# A nanobody against a Rho termination factor N-terminal domain-containing protein

The starting design is a nanobody (VHH) that sets CDR1 and CDR2 against a helical surface of its target and runs CDR3 along a neighboring loop. The target is a Rho termination factor N-terminal domain-containing protein from *Holothuria leucospilota*, possibly just one domain of it.

Target sequence: MPFNLDKFVTSPSVEELDSLKKSEIVKVAKHYGIEFQPLMRKDEIKRYVLEYLVDEGVLPLVQYWKQLSLCQLTTHLN

Starting design: QVQLVESGGALVQPGGSLRLSCAASGRDSEIRFARWYRQAPGKEREWVAYIFIRYGETLYEDSVKGRFTISRDDARNTVYLQMNSLKPEDTAVYYCAAIVRVGGRRYEYWGQGTQVTVSS

Co-folded model of the target and the binder:
């Protein structure tokens, strides 16, 4: 299925975000007004998008901590 | 134009304490997410602490847990790193990085770094 920006922004999910190519993540970031350097790695731009979605209350904070963990390190967060 | 300016780096004896500051310039800027990194001579830059402003939640690298505290002063648009029980292994240039909202857009800025030296 080709990427549909309108569908993503209507119902954002970490699962879909994780499946996106760099070019698609770039479209999402530009939609949200997130600035980034062109040579930035895909994972870094994805982190910006996730930070935006959590900061705006669209996704719960627990999903951000899950994405930051090296598997099960979230139990070390306070 | 926004700048992040670190301050507070110094020479301190083992067991000492320091507080680093990272201030965002500009009246229309808001720090939304901030973190500290450090880079010791001959090593790669490593993250130290994160703070998520909306929730006040923090995350620390294992070697600094219980000794370092990241915090924010909303009125001053400033993020702090309180460093206690300092060890020689903490010697590094410390950098702050923050996601700052300016005029509806979001930018990542990095400070210039501040030197922390822990030596007896």
């Amino acid at each position: 299925m080709p990427f549909n920006l309108d569908k993503f922004v209507t119902s954002p999910s970490v699962e879909e975000l994780d499946s996106l190519k760099k070019s698609e993540i770039v479209k999402v970031a530009k939609h949200y007004g997130i600035e980034f350097q062109p040579l930035m790695r895909k994972d870094e731009i994805k982190r910006y998008v996730l930070e935006y979605l959590v900061d705006e209350g669209v996704l719960p904070l627990v999903q951000y901590w899950k994405q930051l963990s090296l598997c099960q390190l979230t139990t070390h967060l306070n | 134009q926004v700048q992040l300016v670190e301050s507070g780096g110094a020479l301190v004896q083992p067991g000492g304490s320091l507080r680093l500051s990272c201030a965002a310039s500009g009246r229309d800027s808001e720090i939304r997410f901030a973190r500290w990194y450090r880079q010791a001579p001959g090593k790669e830059r490593e993250w130290v602490a994160y703070i998520f402003i909306r929730y006040g939640e923090t995350l620390y690298e294992d070697s600094v847990k219980g000794r370092f505290t990241i915090s924010r002063d909303d009125a001053r648009n400033t993020v702090y790193l309180q460093m206690n029980s300092l060890k020689p292994e903490d010697t590094a240039v410390y950098y702050c990085a923050a996601i700052v909202r300016v005029g509806g857009r979001r930018y990542e800025y990095w400070g210039q770094g501040t030197q922390v030296t822990v030596s007896s």

Numbering is sequential along each chain, with no antibody scheme, and residues belong to the binder unless marked as the target's. Every structure here, like every gain, loss or tie, is a computed estimate rather than a measurement.

## CDR3 and the target's loop and helices

The first design is S29V/F33L/R106Y/E108D. S29 has no stable contact, and F33 rests on target E51 and Y64. R106 pairs its backbone with target G33 and E35 and salt-bridges target D55 and E56, while E108 engages target R47 and Y48. Predicted affinity falls sharply, and no reliable pose emerges. Disrupted CDR3 charge pairing is one possible cause.

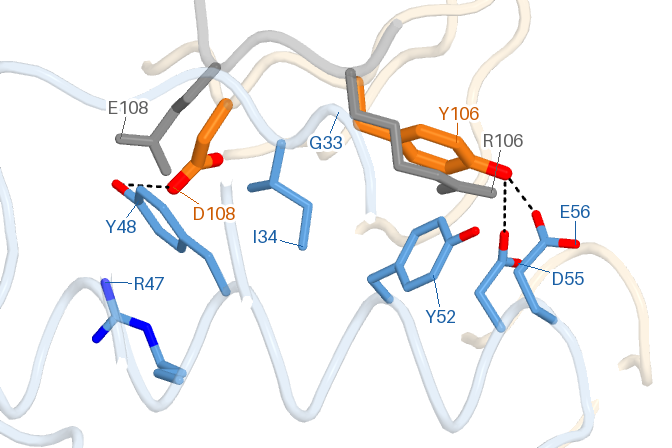
R106Y/E108D near target R47, Y48, D55 and E56, with old side chains gray, new ones orange and target residues blue. Throughout, dashed lines are the polar contacts of just the one model drawn; a bond that most other predictions lack is treated as absent in the text.

F33R/L59Y/E108I changes the ring on target E51 and Y64, the leucine on target W65 and the partner of target R47. It ranks far worse and cannot be placed with confidence. Adding positive charge while removing an acid may be unfavorable near target R47.

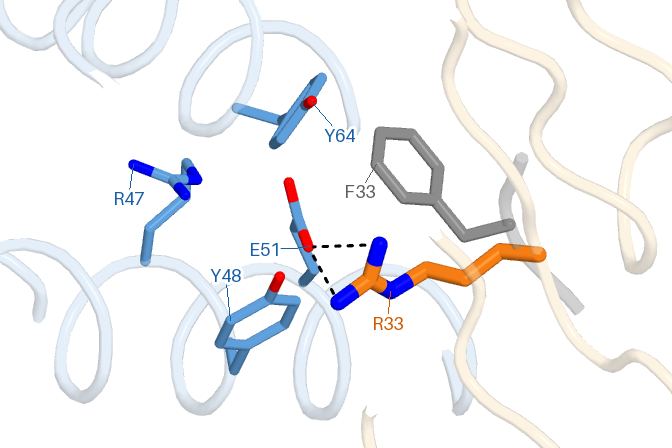
F33R among target R47, Y48, E51 and Y64.

R35Q/F52W/R106F replaces an arginine close to target R47, a ring lying on target V54, D55, L61 and Y64, and the arginine along the target loop. The set is predicted to diminish binding greatly, and its pose is uncertain. Extra bulk or lost salt bridges may outweigh any relief from charge repulsion.

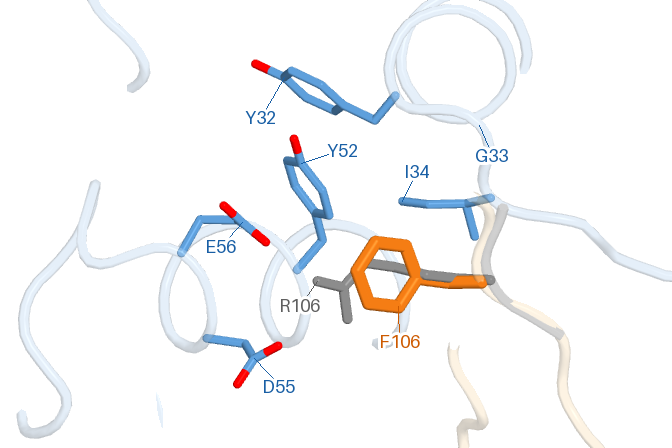
R106F, overlaid on the parent pose, beside target I34, Y52, D55 and E56.

R54G/Y55I/R106H alters R106 along with CDR2 residues that hydrogen-bond to the backbone of target D55 and V54. Predicted affinity is essentially unchanged. In a shifted pose, the G54 backbone bonds to target D55, and I55 touches target V54 and D55. H106 loses the salt bridges but keeps the loop pairing, suggesting that those bridges are dispensable in this setting. The starting design remains the parent sequence.

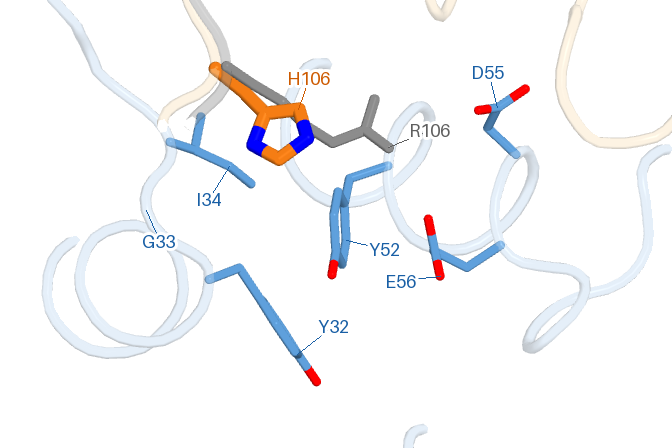
R106H beside target G33, I34, Y52, D55 and E56.

## Around target D55 and the flanking contacts

R32H/F33N/Y50E/Y55I affects a salt bridge to target D55 and aromatic contacts with target Y64, L68 and L61. The design ranks about level with the parent and is not kept. The pose moves: N33 meets target D55, E50 hydrogen-bonds to target Y64, and R35 pairs with target E51. These gains may offset lost salt bridges and repulsion between E50 and target E51.

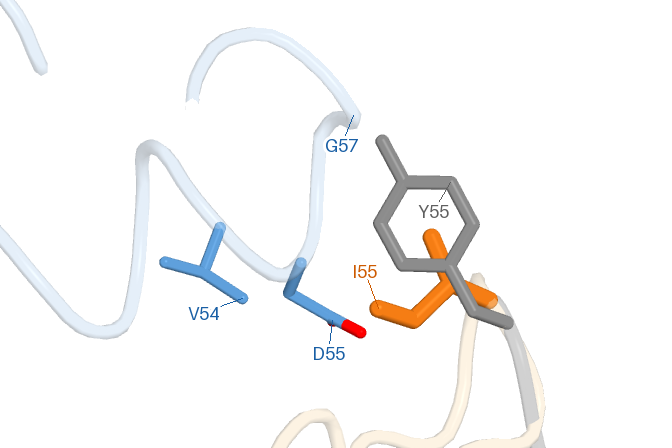
Y55I near target V54, D55 and G57, with the old binder overlaid on the new pose.

R32K/R35P/T58S/R105H replaces the arginines facing target D55, R47 and E35, plus a threonine that only grazes target W65 and N78. It ranks worse, with no dependable pose. Proline might distort its strand, and histidine is a poorer charge partner for target E35.

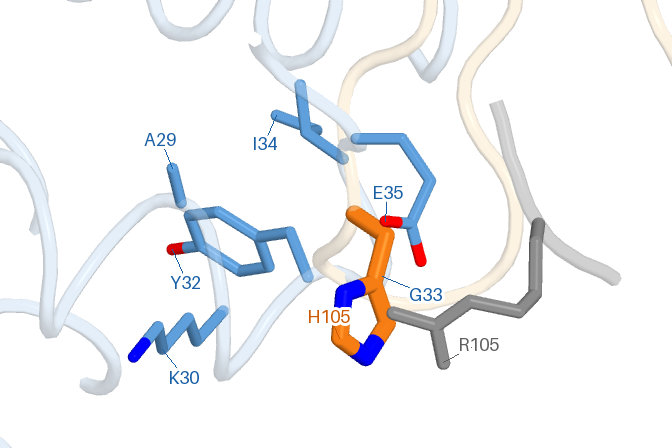
R105H, overlaid on the parent pose, near target G33, I34 and E35.

R32F/R54G/L59I/I99V removes arginines contacting target D55 and reshapes side chains on target W65 and Y48. Predicted affinity falls steeply. The binder's placement is unresolved, so lost attraction to target D55 is only a tentative explanation.

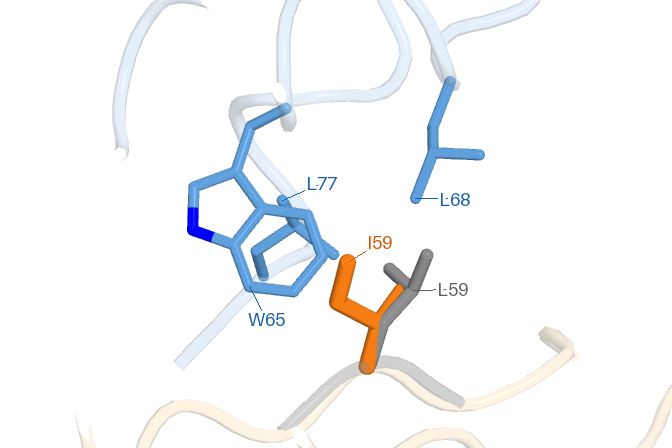
L59I, overlaid on the parent pose, with target W65, L68 and L77.

In R32K/R105I/Y107W/E108Y, the outgoing charged residues pair with target D55, E35 and R47, and Y107 lies against target E35. This design ranks far worse and has no trustworthy pose. Hydrophobic bulk may be a poor substitute for CDR3's charge pairs.

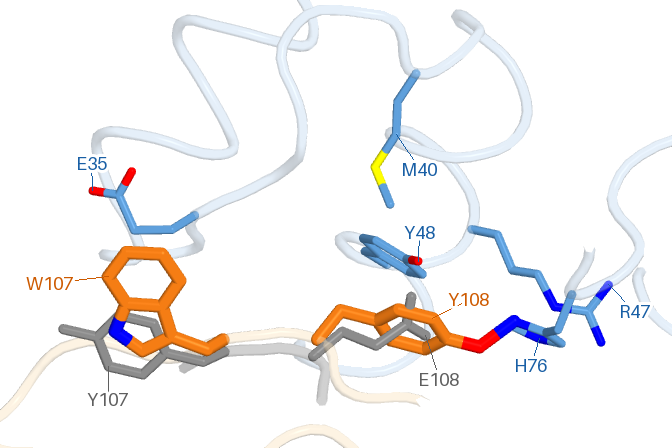
Y107W/E108Y near target E35, M40, R47 and Y48.

R32Q/Y50D/Y55F changes the partner of target D55, the ring on target L68 and the tyrosine bonded to the backbone of target V54. A large fall in predicted affinity follows, and the geometry is unclear. Aspartate may suit this nonpolar surface poorly, although the longer glutamate is tolerated in another combination.

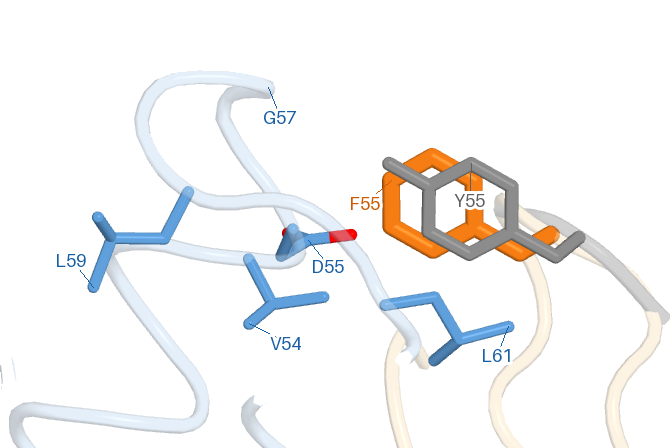
Y55F, overlaid on the parent pose, beside target V54, D55 and L61.

## The CDR2 turn and the surface at target Y48 and E51

R54G/Y55I/R106Y/E108H changes the turn bonded to target V54 and D55, along with the CDR3 partners of target D55, E56 and R47. It is predicted to boost binding greatly and becomes the parent sequence.

The binder shifts so that the backbones of I53 and G54 hydrogen-bond to target D55, with I55 against target V54. Y106 keeps the loop pairing and covers target I34 and Y52. H108 rests on target Y48 and bonds to target E51, which also gains a salt bridge from R35. Glycine may let the turn approach closely, while replacing E108 may ease repulsion from target E51. Since R54G/Y55I/R106H is neutral, the gain seems to need Y106, H108 or both.

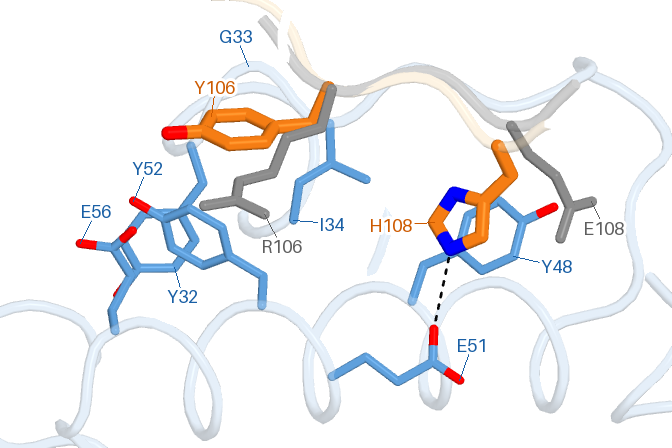
R106Y/E108H among target I34, Y48, E51 and Y52.

F33H/R35H/R105W replaces the ring on target E51 and Y64 and the arginines paired with target E51 and E35. Predicted affinity falls markedly. In the altered pose, both histidines hydrogen-bond to target E51 and W105 spreads over the target loop, but I55 leaves target V54. The new contacts apparently fail to repay the lost salt bridges and packing.

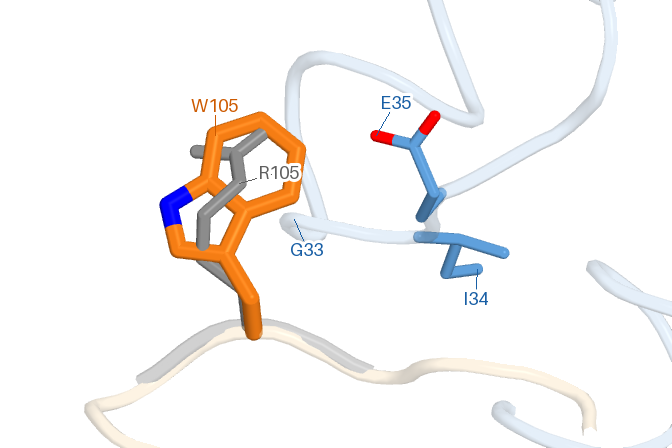
R105W along target G33, I34 and E35.

G54R/I55H/H108D mutates the turn on target D55 and V54 and the histidine on target Y48 and E51. It ranks far worse, without a credible pose. Arginine could crowd the turn, and aspartate could repel target E51.

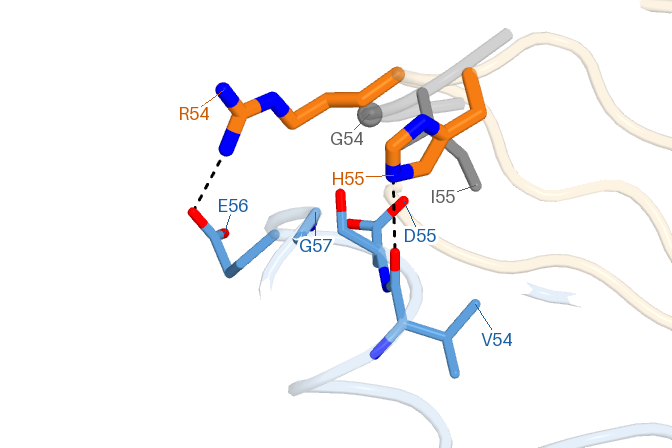
G54R/I55H beside target V54, D55, E56 and G57.

E57L/R105T/H108L alters a contact with target L61, the salt bridge to target E35 and a hydrogen bond to target E51. The combination is predicted to diminish binding substantially. L57 and T105 stay against the same neighbors, while L108 nestles among target F36, M40 and Y48. The lost polar interactions probably matter more than the added nonpolar contact.

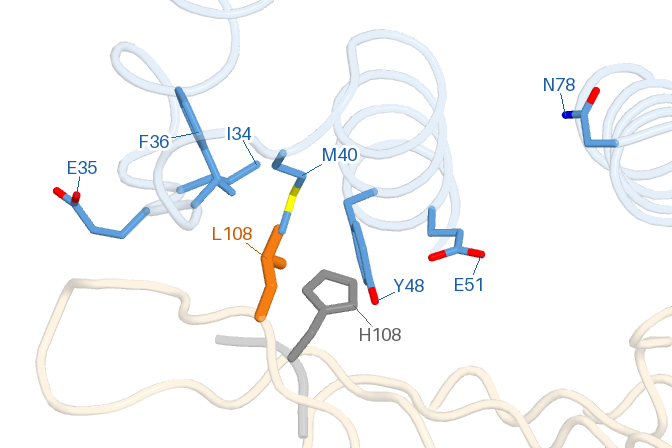
H108L among target F36, M40, Y48 and E51.

F33L/G54R/I55Y/H108D restores the original turn at target V54 and D55 and replaces side chains touching target E51. It ranks far worse, and its pose is undetermined. As with G54R/I55H/H108D, a bulkier turn or an acid near target E51 may be responsible.

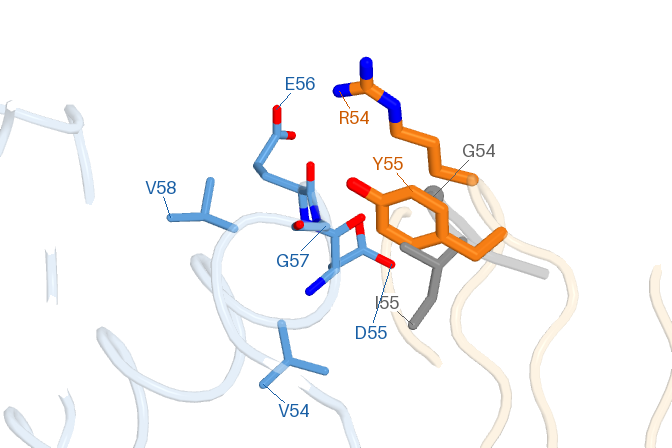
G54R/I55Y, overlaid on the parent pose, near target V54, D55 and E56.

R32K/G54K/I55Y changes the same turn and the arginine bridging target D55 and E56. Predicted affinity falls a long way. The binder repositions, K32 pairs only with target D55, and the I53 backbone loses its bond to that residue. H108 is untouched here, which suggests that the compact turn, R32's reach or both matter in their own right.

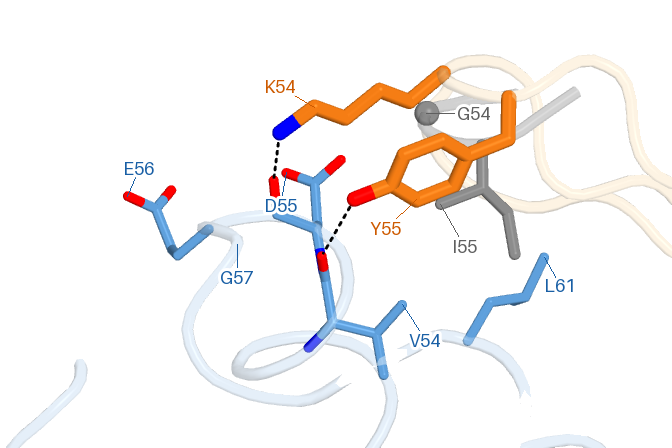
G54K/I55Y near target V54, D55 and L61, with the old binder overlaid on the new pose.

## The nonpolar surfaces at target Y52, L61 and L68

R32K/G54V/L59I replaces residues bonded to target D55 and a leucine now resting on target L61. The design ranks far worse and gives no clear binding geometry. Branched valine may resist a backbone shape that glycine adopts easily, though its effect is not isolated.

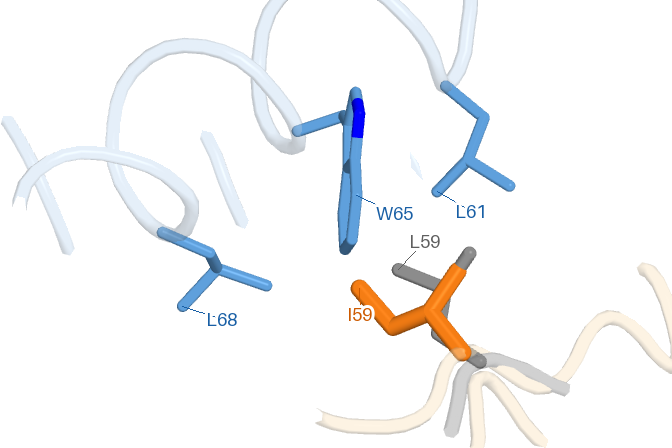
L59I beside target L61, W65 and L68.

In F33L/I99M/G104D, the outgoing F33 touches target E51 and Y64, I99 touches target E51, and G104 has no lasting contact. Predicted affinity rises, and this becomes the parent sequence. L33 stays on target E51, M99 reaches target Y52, and D104 just brushes target Y32 and G33. As the pose adjusts, W47 meets target S69 and F52 meets target L68. Flexible aliphatic side chains may improve the fit, but no single mutation can take the credit.

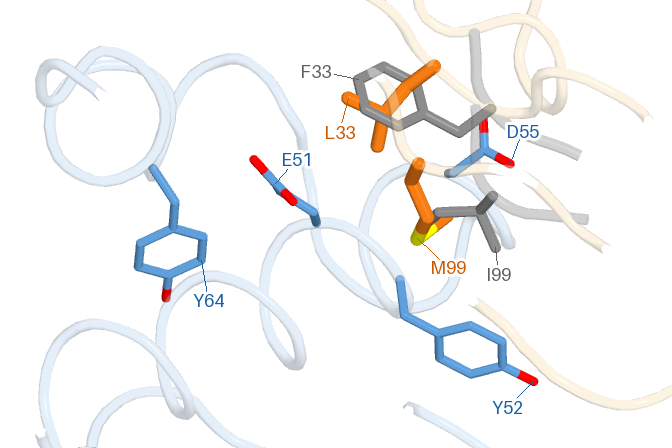
F33L/I99M among target E51, Y52, D55 and Y64.

Y50R/F52K/G54R/I55T changes the CDR2 face covering target V54, D55, L61 and L68. It is predicted to diminish binding severely, and no convincing pose results. Charged and polar side chains probably match this largely hydrophobic patch poorly.

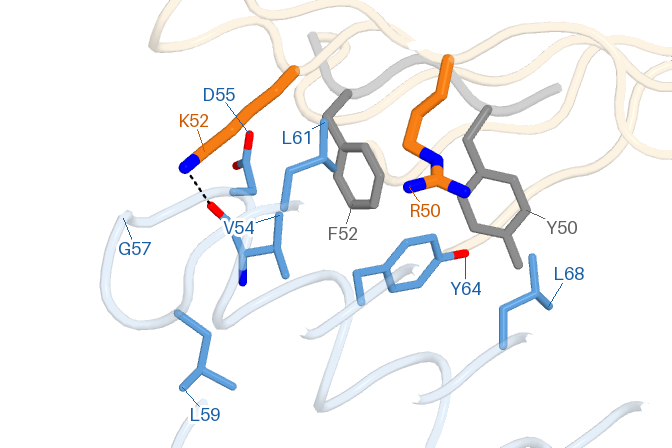
Y50R/F52K near target V54, D55, L61, Y64 and L68.

## The whole interface

The best design carries F33L/R54G/Y55I/I99M/G104D/R106Y/E108H. It ranks far better than the start, and its interface is predicted with moderate confidence.

Final sequence: QVQLVESGGALVQPGGSLRLSCAASGRDSEIRLARWYRQAPGKEREWVAYIFIGIGETLYEDSVKGRFTISRDDARNTVYLQMNSLKPEDTAVYYCAAMVRVGDRYYHYWGQGTQVTVSS

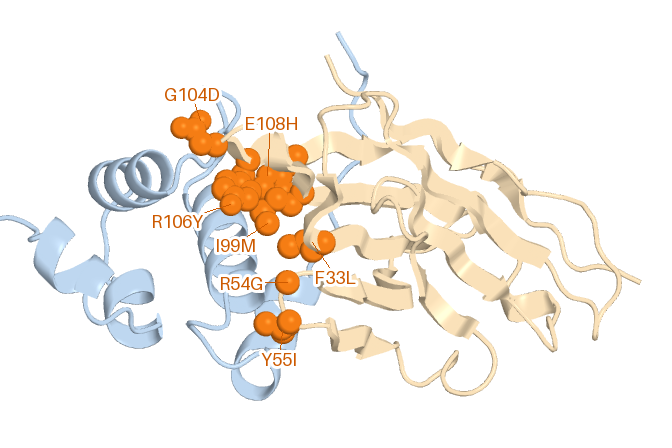
The final complex, with the target pale blue, the binder pale orange and side chains that differ from the start as orange spheres.

Because mutations come in groups, the preferences at each position are inferences. In CDR2, the predictions favor a compact G54/I55 turn, with the I53 and G54 backbones bonded to target D55. Beside it, aromatic or aliphatic side chains at W47, Y50, F52, I55 and L59 cover target V54, L61, W65 and L68. In CDR3, they favor Y106 paired along the target loop, flexible M99 on target Y52 and a small polar ring, H108, on target Y48. L33 supplies packing at target E51, while R32, R35 and R105 complement target D55, E51 and E35, respectively.

The predictions disfavor combinations that give position 54 a side chain again, put positive charge at 50 and 52, or place aspartate or a large hydrophobic residue at 108. They also argue against trading the arginine salt bridges at 35 and 105 for neutral contacts.